The target is a TNase-like domain-containing protein: MYEYNAKLIRIVDGDTLDAMIDIGFDVWVKKRIRLAGINAPESRTRDLEEKKLGLKAKSRLAEVLDEANNEFRIISHGVGKYGRCLGEIFIGDVSVNSQLLEEGIVRKYK

The starting antibody Fv, with heavy (HC) and light (LC) chains each numbered sequentially: VH: EVQLVESGGGLVQPGGSLRLSCAASGFDIDDGSMHWVRQAPGKGLEWVASILVGFSKTYYADSVKGRFTISADTSKNTAYLQMNSLRAEDTAVYYCARFYELKLDYWGQGTLVTVSS VL: DIQMTQSPSSLSASVGDRVTITCRASQRLRQKNGLAWYQQKPGKAPKLLIYSASKLASGVPSRFSGSRSGTDFTLTISSLQPEDFATYYCQQYQFGSPYTFGQGTKVEIK

Predicted starting complex, target first:
């Protein structure tokens, strides 16, 4: 698996974000990252209860990354059709994917 | 409604083994984490072990490492604590608790483990 | 493991008194607000009072409050009530590592 330094561009929802990924040699690529192993409620839905939970998860992911100056590492599990990256992101030794699941803000991807 | 029910406590001799169960209802143990917390008679709370079931990550207090194993069976929605090489100082009420939404919000009633000759 | 030093170990107070209990972490916490306060009465499981250092749990009276200054955490009961005689515990939660409790503070009626 490949591990890269990354800087947040924006949070898309509680399990998806856009980031600039440092792939070495001063080359940075923009990727949409889907957080592996978790599933956030949809923040862009007509279901008001699901939307509320989705906005909470989105806000929490933003808070977690902001505490690390929006810098993190990603371990890529692969890049899908149209370039979306599936991966696990880290601040220090702590997986953000695992933290969000443990916090109960997101659910396990089944 | 969320419920946690511990079972499997009892009297056991030093060096023996015991398995505790924590049956959960009202939520999926894949979400959040499951914890064991113990309290010796007349003493304070001691965190023992946890499992983040969704990622199969386990953590242990130094006092139980190598002797206790936390596990889960998602098909039964149940967490377990396998306790081996038991010592007198392991005598306690063992609580199961859920960590969810940044808090240990639901606790079981506890199950007593007595390690005595 | 992070040690939580709780003080005082016991105190006597009258109904209506302001009560303050402190916990100090042995080192800086990565999740700086990863601390909760619990109330326990004899023969009962602990009940959550405060999480995330300062957030009041559902159904907990507003006379309870929590705060953080660096590695020092404080639980305050603004006006002690008869039902508040109990033992209080702090507990740190740092994701990716063991959690730990303070040794407890027994609050007794004077």
């Amino acid at each position: 698996m490949y591990e890269y330094n990354a800087k947040l561009i924006r949070i898309v929802d509680g399990d998806t974000l856009d980031a600039m990924i440092d792939i070495g040699f001063d080359v940075w690529v923009k990727k949409r990252i889907r957080l592996a192993g978790i599933n956030a409620p949809e923040s862009r839905t007509r279901d008001l209860e699901e939307k509320k939970l989705g906005l909470k998860a989105k806000s929490r992911l933003a808070e977690v990354l902001d505490e690390a100056n929006n810098e993190f590492r990603i371990i890529s599990h692969g890049v899908g059709k149209y370039g979306r990256c599936l991966g696990e992101i880290f601040i220090g030794d702590v997986s953000v994917n695992s933290q969000l699941l443990e916090e109960g803000i997101v659910r396990k991807y089944k | 409604e969320v419920q946690l029910v511990e079972s499997g406590g009892g009297l056991v001799q030093p060096g023996g083994s015991l398995r505790l169960s924590c049956a959960a209802s009202g939520f999926d143990i894949d979400d959040g984490s499951m914890h064991w917390v113990r309290q010796a008679p007349g003493k304070g709370l001691e965190w023992v072990a946890s499992i983040l079931v969704g990622f199969s990550k386990t953590y242990y207090a130094d006092s139980v490492k190598g002797r206790f194993t936390i596990s889960a069976d998602t098909s039964k929605n149940t967490a377990y604590l396998q306790m081996n090489s038991l010592r007198a100082e392991d005598t306690a009420v063992y609580y199961c608790a859920r960590f969810y939404e940044l808090k240990l919000d639901y606790w079981g009633q506890g199950t007593l483990v007595t390690v005595s000759s | 493991d992070i040690q939580m030093t709780q003080s005082p170990s016991s105190l006597s107070a009258s109904v209506g008194d302001r009560v303050t209990i402190t916990c100090r972490a042995s080192q800086r916490l990565r999740q700086k607000n990863g601390l909760a306060w619990y109330q326990q009465k004899p023969g009962k499981a602990p009940k959550l009072l405060i999480y995330s250092a300062s957030k009041l749990a559902s159904g907990v009276p507003s006379r309870f409050s929590g705060s953080r200054s660096g590695t020092d955490f404080t639980l305050t009961i603004s006006s002690l009530q008869p039902e508040d005689f109990a033992t209080y515990y702090c507990q740190q939660y740092q994701f990716g590592s063991p959690y730990t409790f303070g040794q407890g503070t027994k609050v007794e009626i004077k």

Structures and outcomes here are computed rather than measured, with each change judged by how its predicted interface scores.

The first mutant is HC L52I, in CDR-H2, and predicted affinity increases sharply. Leucine lies against target S98, L101 and E102, and isoleucine keeps the latter two. Nearby, HC S33 gains a hydrogen bond to the target E102 backbone, though HC F99 loses contact with that residue. The β-branched side chain may seat the surrounding loops better on this helix. This becomes the current lead.

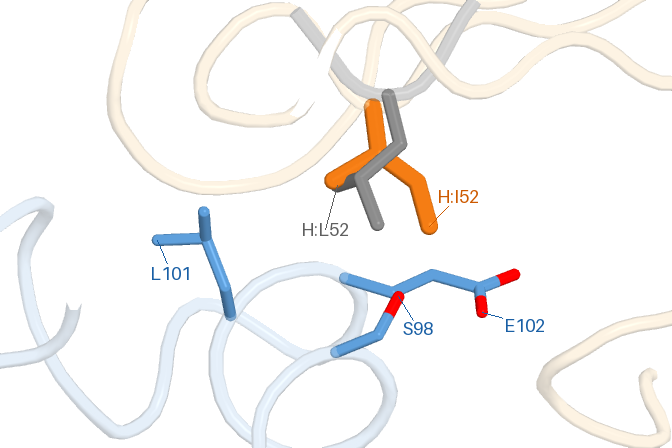
HC L52I beside target S98, L101 and E102, with the old side chain gray, the new one orange and the target blue. In every panel, a dashed line is a polar contact in that particular model; a bond that most other predictions lack is treated as absent in the text.

HC D31E, in CDR-H1, scores far below the current lead. Both acids rest against target R107, but only aspartate hydrogen-bonds to the target K108 backbone. The backbone bond between HC G32 and target L101 also disappears. Since the charge is unchanged, the extra methylene probably disturbs the loop's fit.

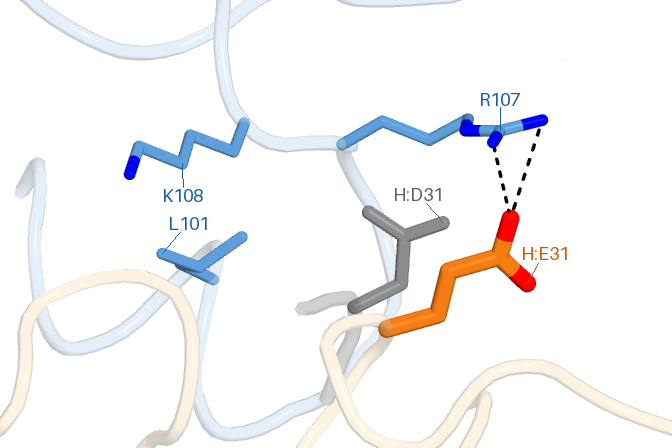
HC D31E with target L101, R107 and K108.

For HC G54P, in CDR-H2, the predicted effect is strongly negative. Glycine's backbone hydrogen-bonds to target K108, whereas the mutant cannot be placed reliably on the target. Proline lacks an amide hydrogen and restricts backbone angles, and either could upset this loop.

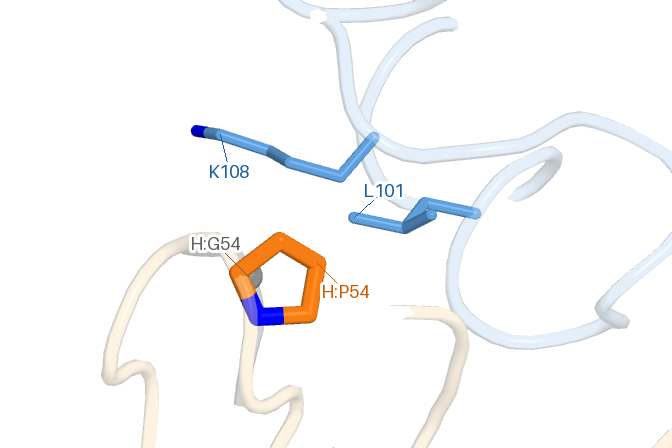
HC G54P overlaid on the earlier pose, near target L101 and K108.

With HC F99H, in CDR-H3, predicted affinity increases. Phenylalanine only leans on target E103. Histidine keeps that contact and hydrogen-bonds to both the side chain and backbone of target E102, while HC S33 and H35 gain bonds to the same glutamate. A polar ring seems to suit this carboxylate better than a hydrophobic one. The change is carried forward.

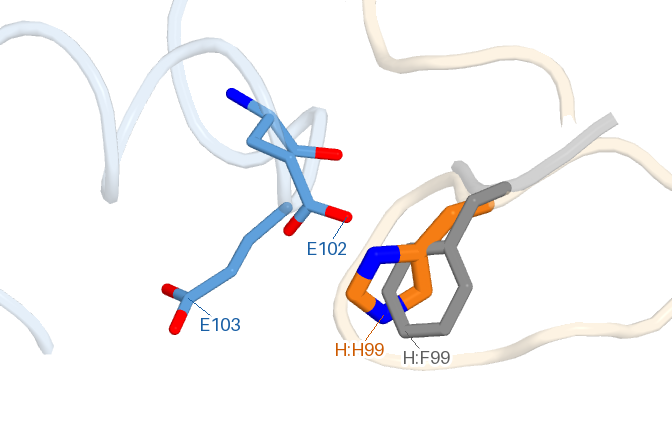
HC F99H with target E102 and E103.

LC G34A, in CDR-L1, scores level with the current lead. Neither residue touches the target consistently. Elsewhere, LC K32 gains a backbone hydrogen bond to target E67 and HC E101 loses a salt bridge to target K56, shifts that may cancel. Glycine stays.

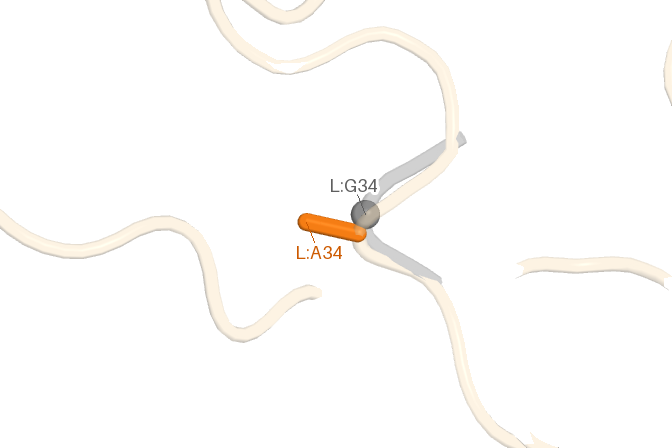
LC G34A, with no target residue close enough to show.

Combining HC D31S/L102I with LC Q31E/Y99Q decreases predicted affinity. HC S31 loses the bond to the target K108 backbone, and HC I102 loses both the backbone pairing with target E103 and the contact with R60. LC E31 forms a salt bridge with target R60 but sits near the like charges of E67 and E103, while LC Q99 gives up a faint contact with target E102. Any of these could contribute.

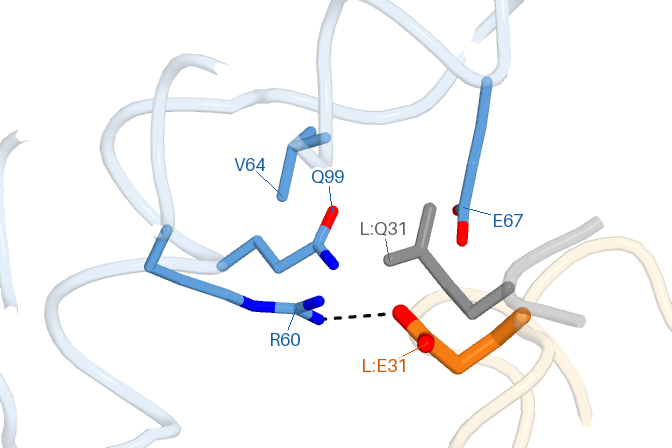
LC Q31E among target R60, V64, E67 and Q99.

HC D31N leaves predicted affinity essentially unchanged. Like aspartate, asparagine lies against target R107 and bonds to the K108 backbone. Together with the glutamate result, this suggests that length matters more here than negative charge. The current lead stands.

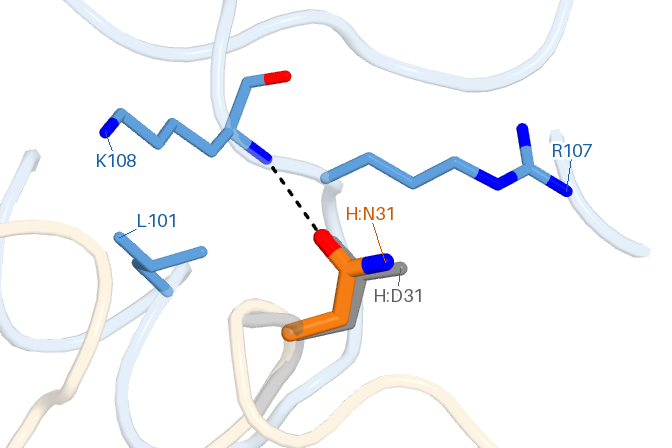
HC D31N with target L101, R107 and K108.

The mutant HC D31N/F55N/S56G with LC Y99W is superior by the score. In CDR-H2, HC F55 lay across target G37, I38, S98 and L101; asparagine keeps the L101 contact and hydrogen-bonds to S98. In CDR-L3, the larger LC W99 settles against target E102, which tyrosine only grazed. HC N31 now bonds to target R107 instead of the K108 backbone, and HC position 56 has no stable contact either way. No single change can take the credit, and all four enter the current lead.

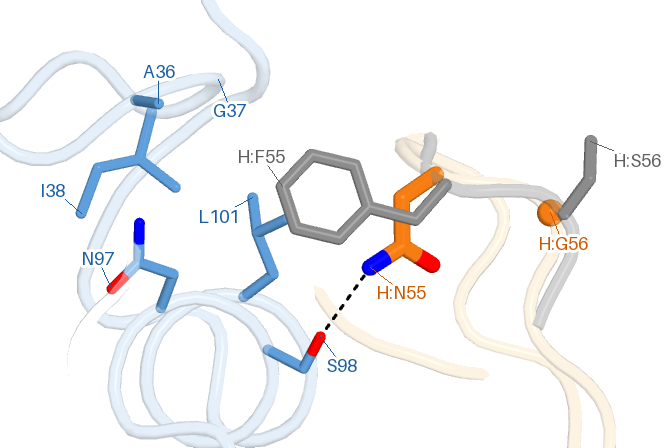
HC F55N/S56G near target G37, I38, N97, S98 and L101.

HC N31R/I52F/G54D/E101D has a large negative predicted effect. HC R31 brings a positive charge close to target R107, and HC F52 loses target S98 and L101. HC S33 also loses all its contacts with target E102, perhaps displaced by the bulky ring. HC D54 bonds to the target K108 backbone and HC D101 forms a salt bridge with target K56, but these gains apparently cannot compensate.

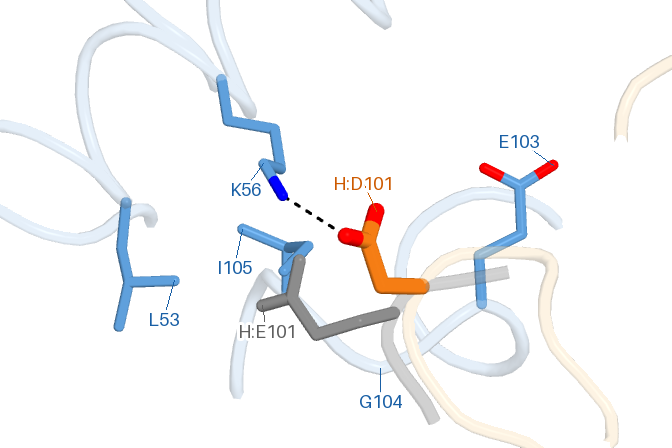
HC E101D with target L53, K56, E103, G104 and I105.

The predicted effect of LC F95Y, in CDR-L3, is neutral. Either ring covers target V94, S98, Q99 and E102, and the added hydroxyl finds no hydrogen-bond partner on the target. The ring appears to do the work, and phenylalanine is retained.

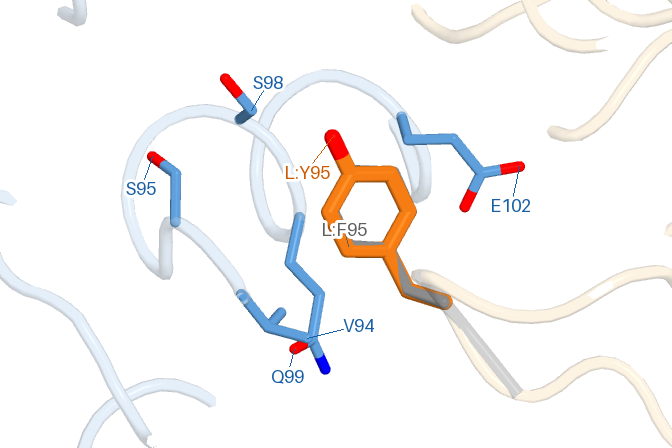
LC F95Y against target V94, S98, Q99 and E102.

HC G32A scores about the same as the current lead. Glycine skims target L101, E102 and G104, alanine skims only L101, and HC L102 slips off target I105. There seems to be room for a methyl group but no reward for it, and the change is not kept.

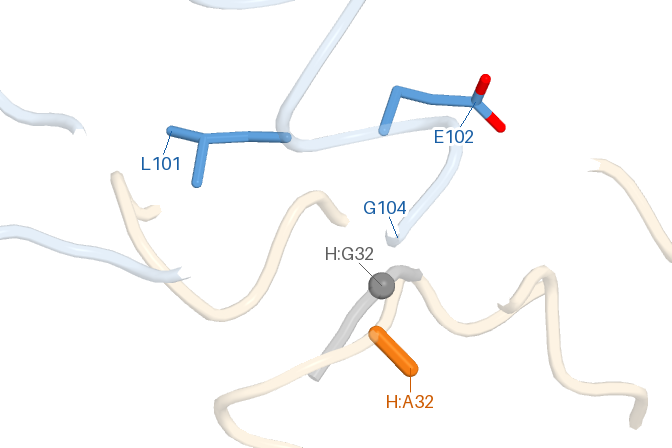
HC G32A near target L101, E102 and G104.

When HC S33Y/K57Y is paired with LC R30E/Q31M, predicted affinity decreases steeply. No dependable pose emerges, so only the old contacts offer clues. HC S33 hydrogen-bonded to target E102, HC K57 paired with target E88 and bonded to S98, and LC R30 bonded to target Q99, while LC Q31 made only glancing contacts. Tyrosine may crowd the serine's site, and removing two positive charges probably suits this acidic surface poorly.

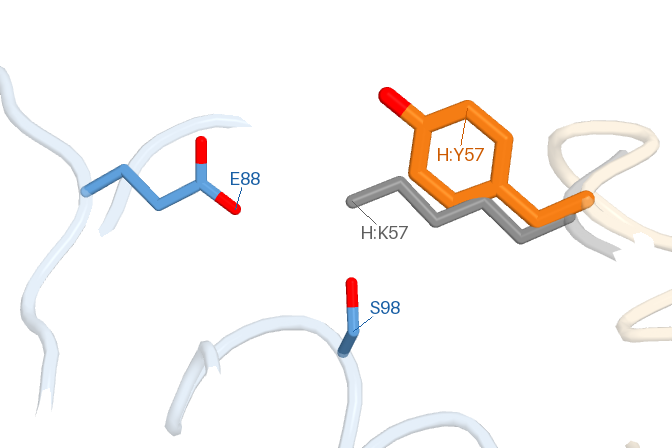
HC K57Y overlaid on the earlier pose, with target E88 and S98.

HC G32I/S33Y/L102Y plus LC F95Y is far inferior by the score. Its placement is also too uncertain to read new contacts from. LC F95Y was neutral alone, which points toward the enlarged HC residues, at positions that faced target L101 through I105. HC S33Y is shared with the previous mutant and is a plausible culprit, though neither mutant isolates it.

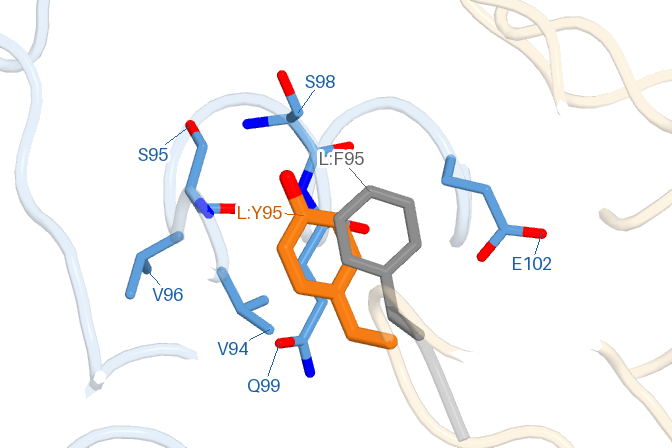
LC F95Y overlaid on the earlier pose, beside target V94, S98, Q99 and E102.

LC W99N scores below the current lead. Tryptophan rests on target E102, while the much smaller asparagine makes no lasting contact. HC L102 also loses its backbone bond to target E103 and its contacts with R60 and I105. The indole may therefore both cover the glutamate and help position CDR-H3.

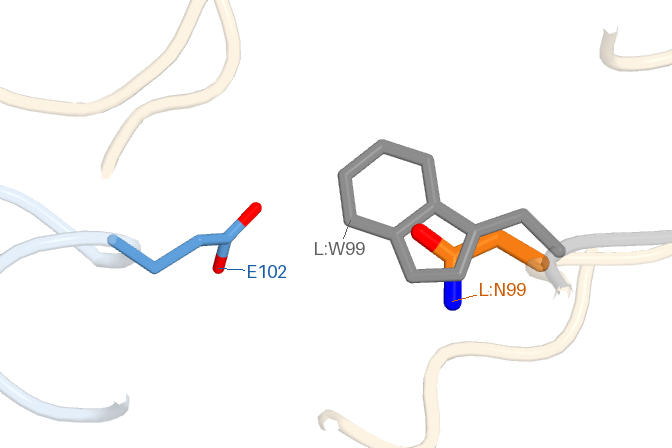
LC W99N beside target E102.

For HC G54Q/N55L/Y100S with LC Q31S, the predicted effect is negative. HC Q54 adds hydrogen bonds with target K108, and HC L55 contacts target S98, L101 and K108 but gives up the hydrogen bond to S98. HC S100 only brushes target G104, where tyrosine made firm contact, and LC position 31 remains marginal. Also lost are the HC K57 salt bridge to target E88 and the bonds from HC H99 to the target E102 backbone and LC R30 to target Q99. Gains around target K108 seem not to repay these losses.

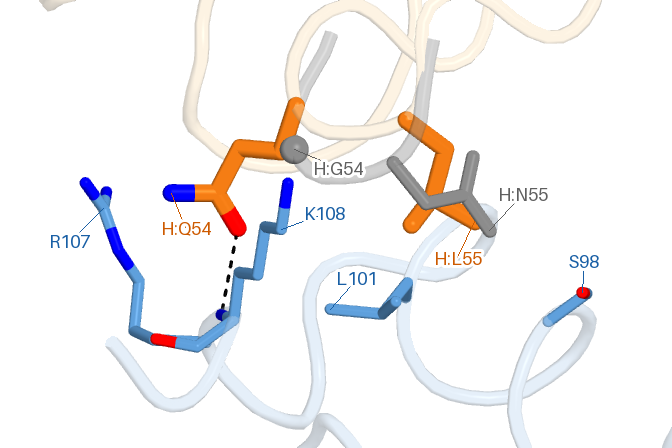
HC G54Q/N55L with target S98, L101, R107 and K108.

HC Y100F, in CDR-H3, makes no appreciable difference to predicted affinity. Both rings lie on target G104, so the hydroxyl looks dispensable. The current lead keeps its tyrosine.

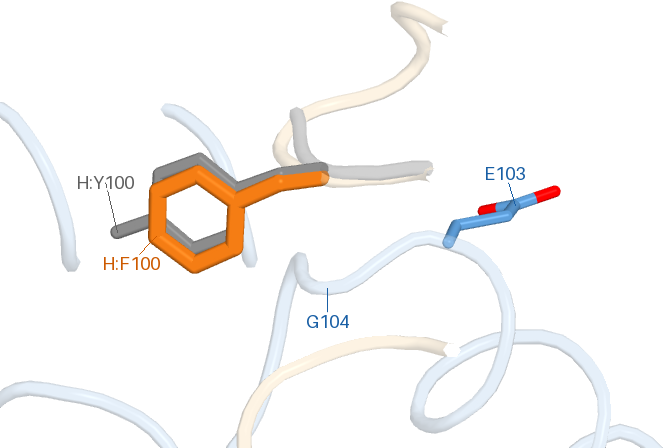
HC Y100F with target E103 and G104.

The best design overall carries HC D31N/L52I/F55N/S56G/F99H and LC Y99W. It scores far above the start, and its interface is predicted with confidence.

Its sequence is: VH: EVQLVESGGGLVQPGGSLRLSCAASGFDIDNGSMHWVRQAPGKGLEWVASIIVGNGKTYYADSVKGRFTISADTSKNTAYLQMNSLRAEDTAVYYCARHYELKLDYWGQGTLVTVSS VL: DIQMTQSPSSLSASVGDRVTITCRASQRLRQKNGLAWYQQKPGKAPKLLIYSASKLASGVPSRFSGSRSGTDFTLTISSLQPEDFATYYCQQYQFGSPWTFGQGTKVEIK

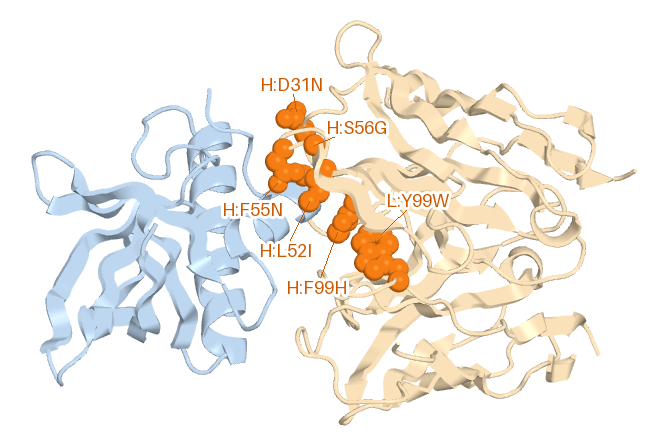
The whole final complex, with the target pale blue, the binder pale orange and side chains that differ from the start as orange spheres.

The predictions favor a binder built around target S98 through G104, with E102 at the center. That glutamate is best met by compact hydrogen-bonding side chains at HC S33, H35 and H99, surrounded by hydrophobic contacts from HC I52, LC W99 and an aromatic ring at LC 95. Of these, HC I52, HC H99 and LC W99 have the clearest support from single changes. In CDR-H3, the backbones of HC E101 and L102 bond to target E103, and either tyrosine or phenylalanine at HC 100 covers target G104.

Toward the edges, the favored design has HC N55 and K57 bonding to target S98, HC K57 pairing with target E88, and LC R30 reaching target Q99. Beside target R107, aspartate or asparagine suits HC 31.

The predictions argue against glutamate at HC 31, proline at HC 54 and a small polar residue at LC 99. Less certainly, because the evidence comes from combined changes, they also disfavor bulky rings at HC 33 or 52, like charges facing each other, and peripheral contacts gained at the expense of the hydrogen bonds to target E102.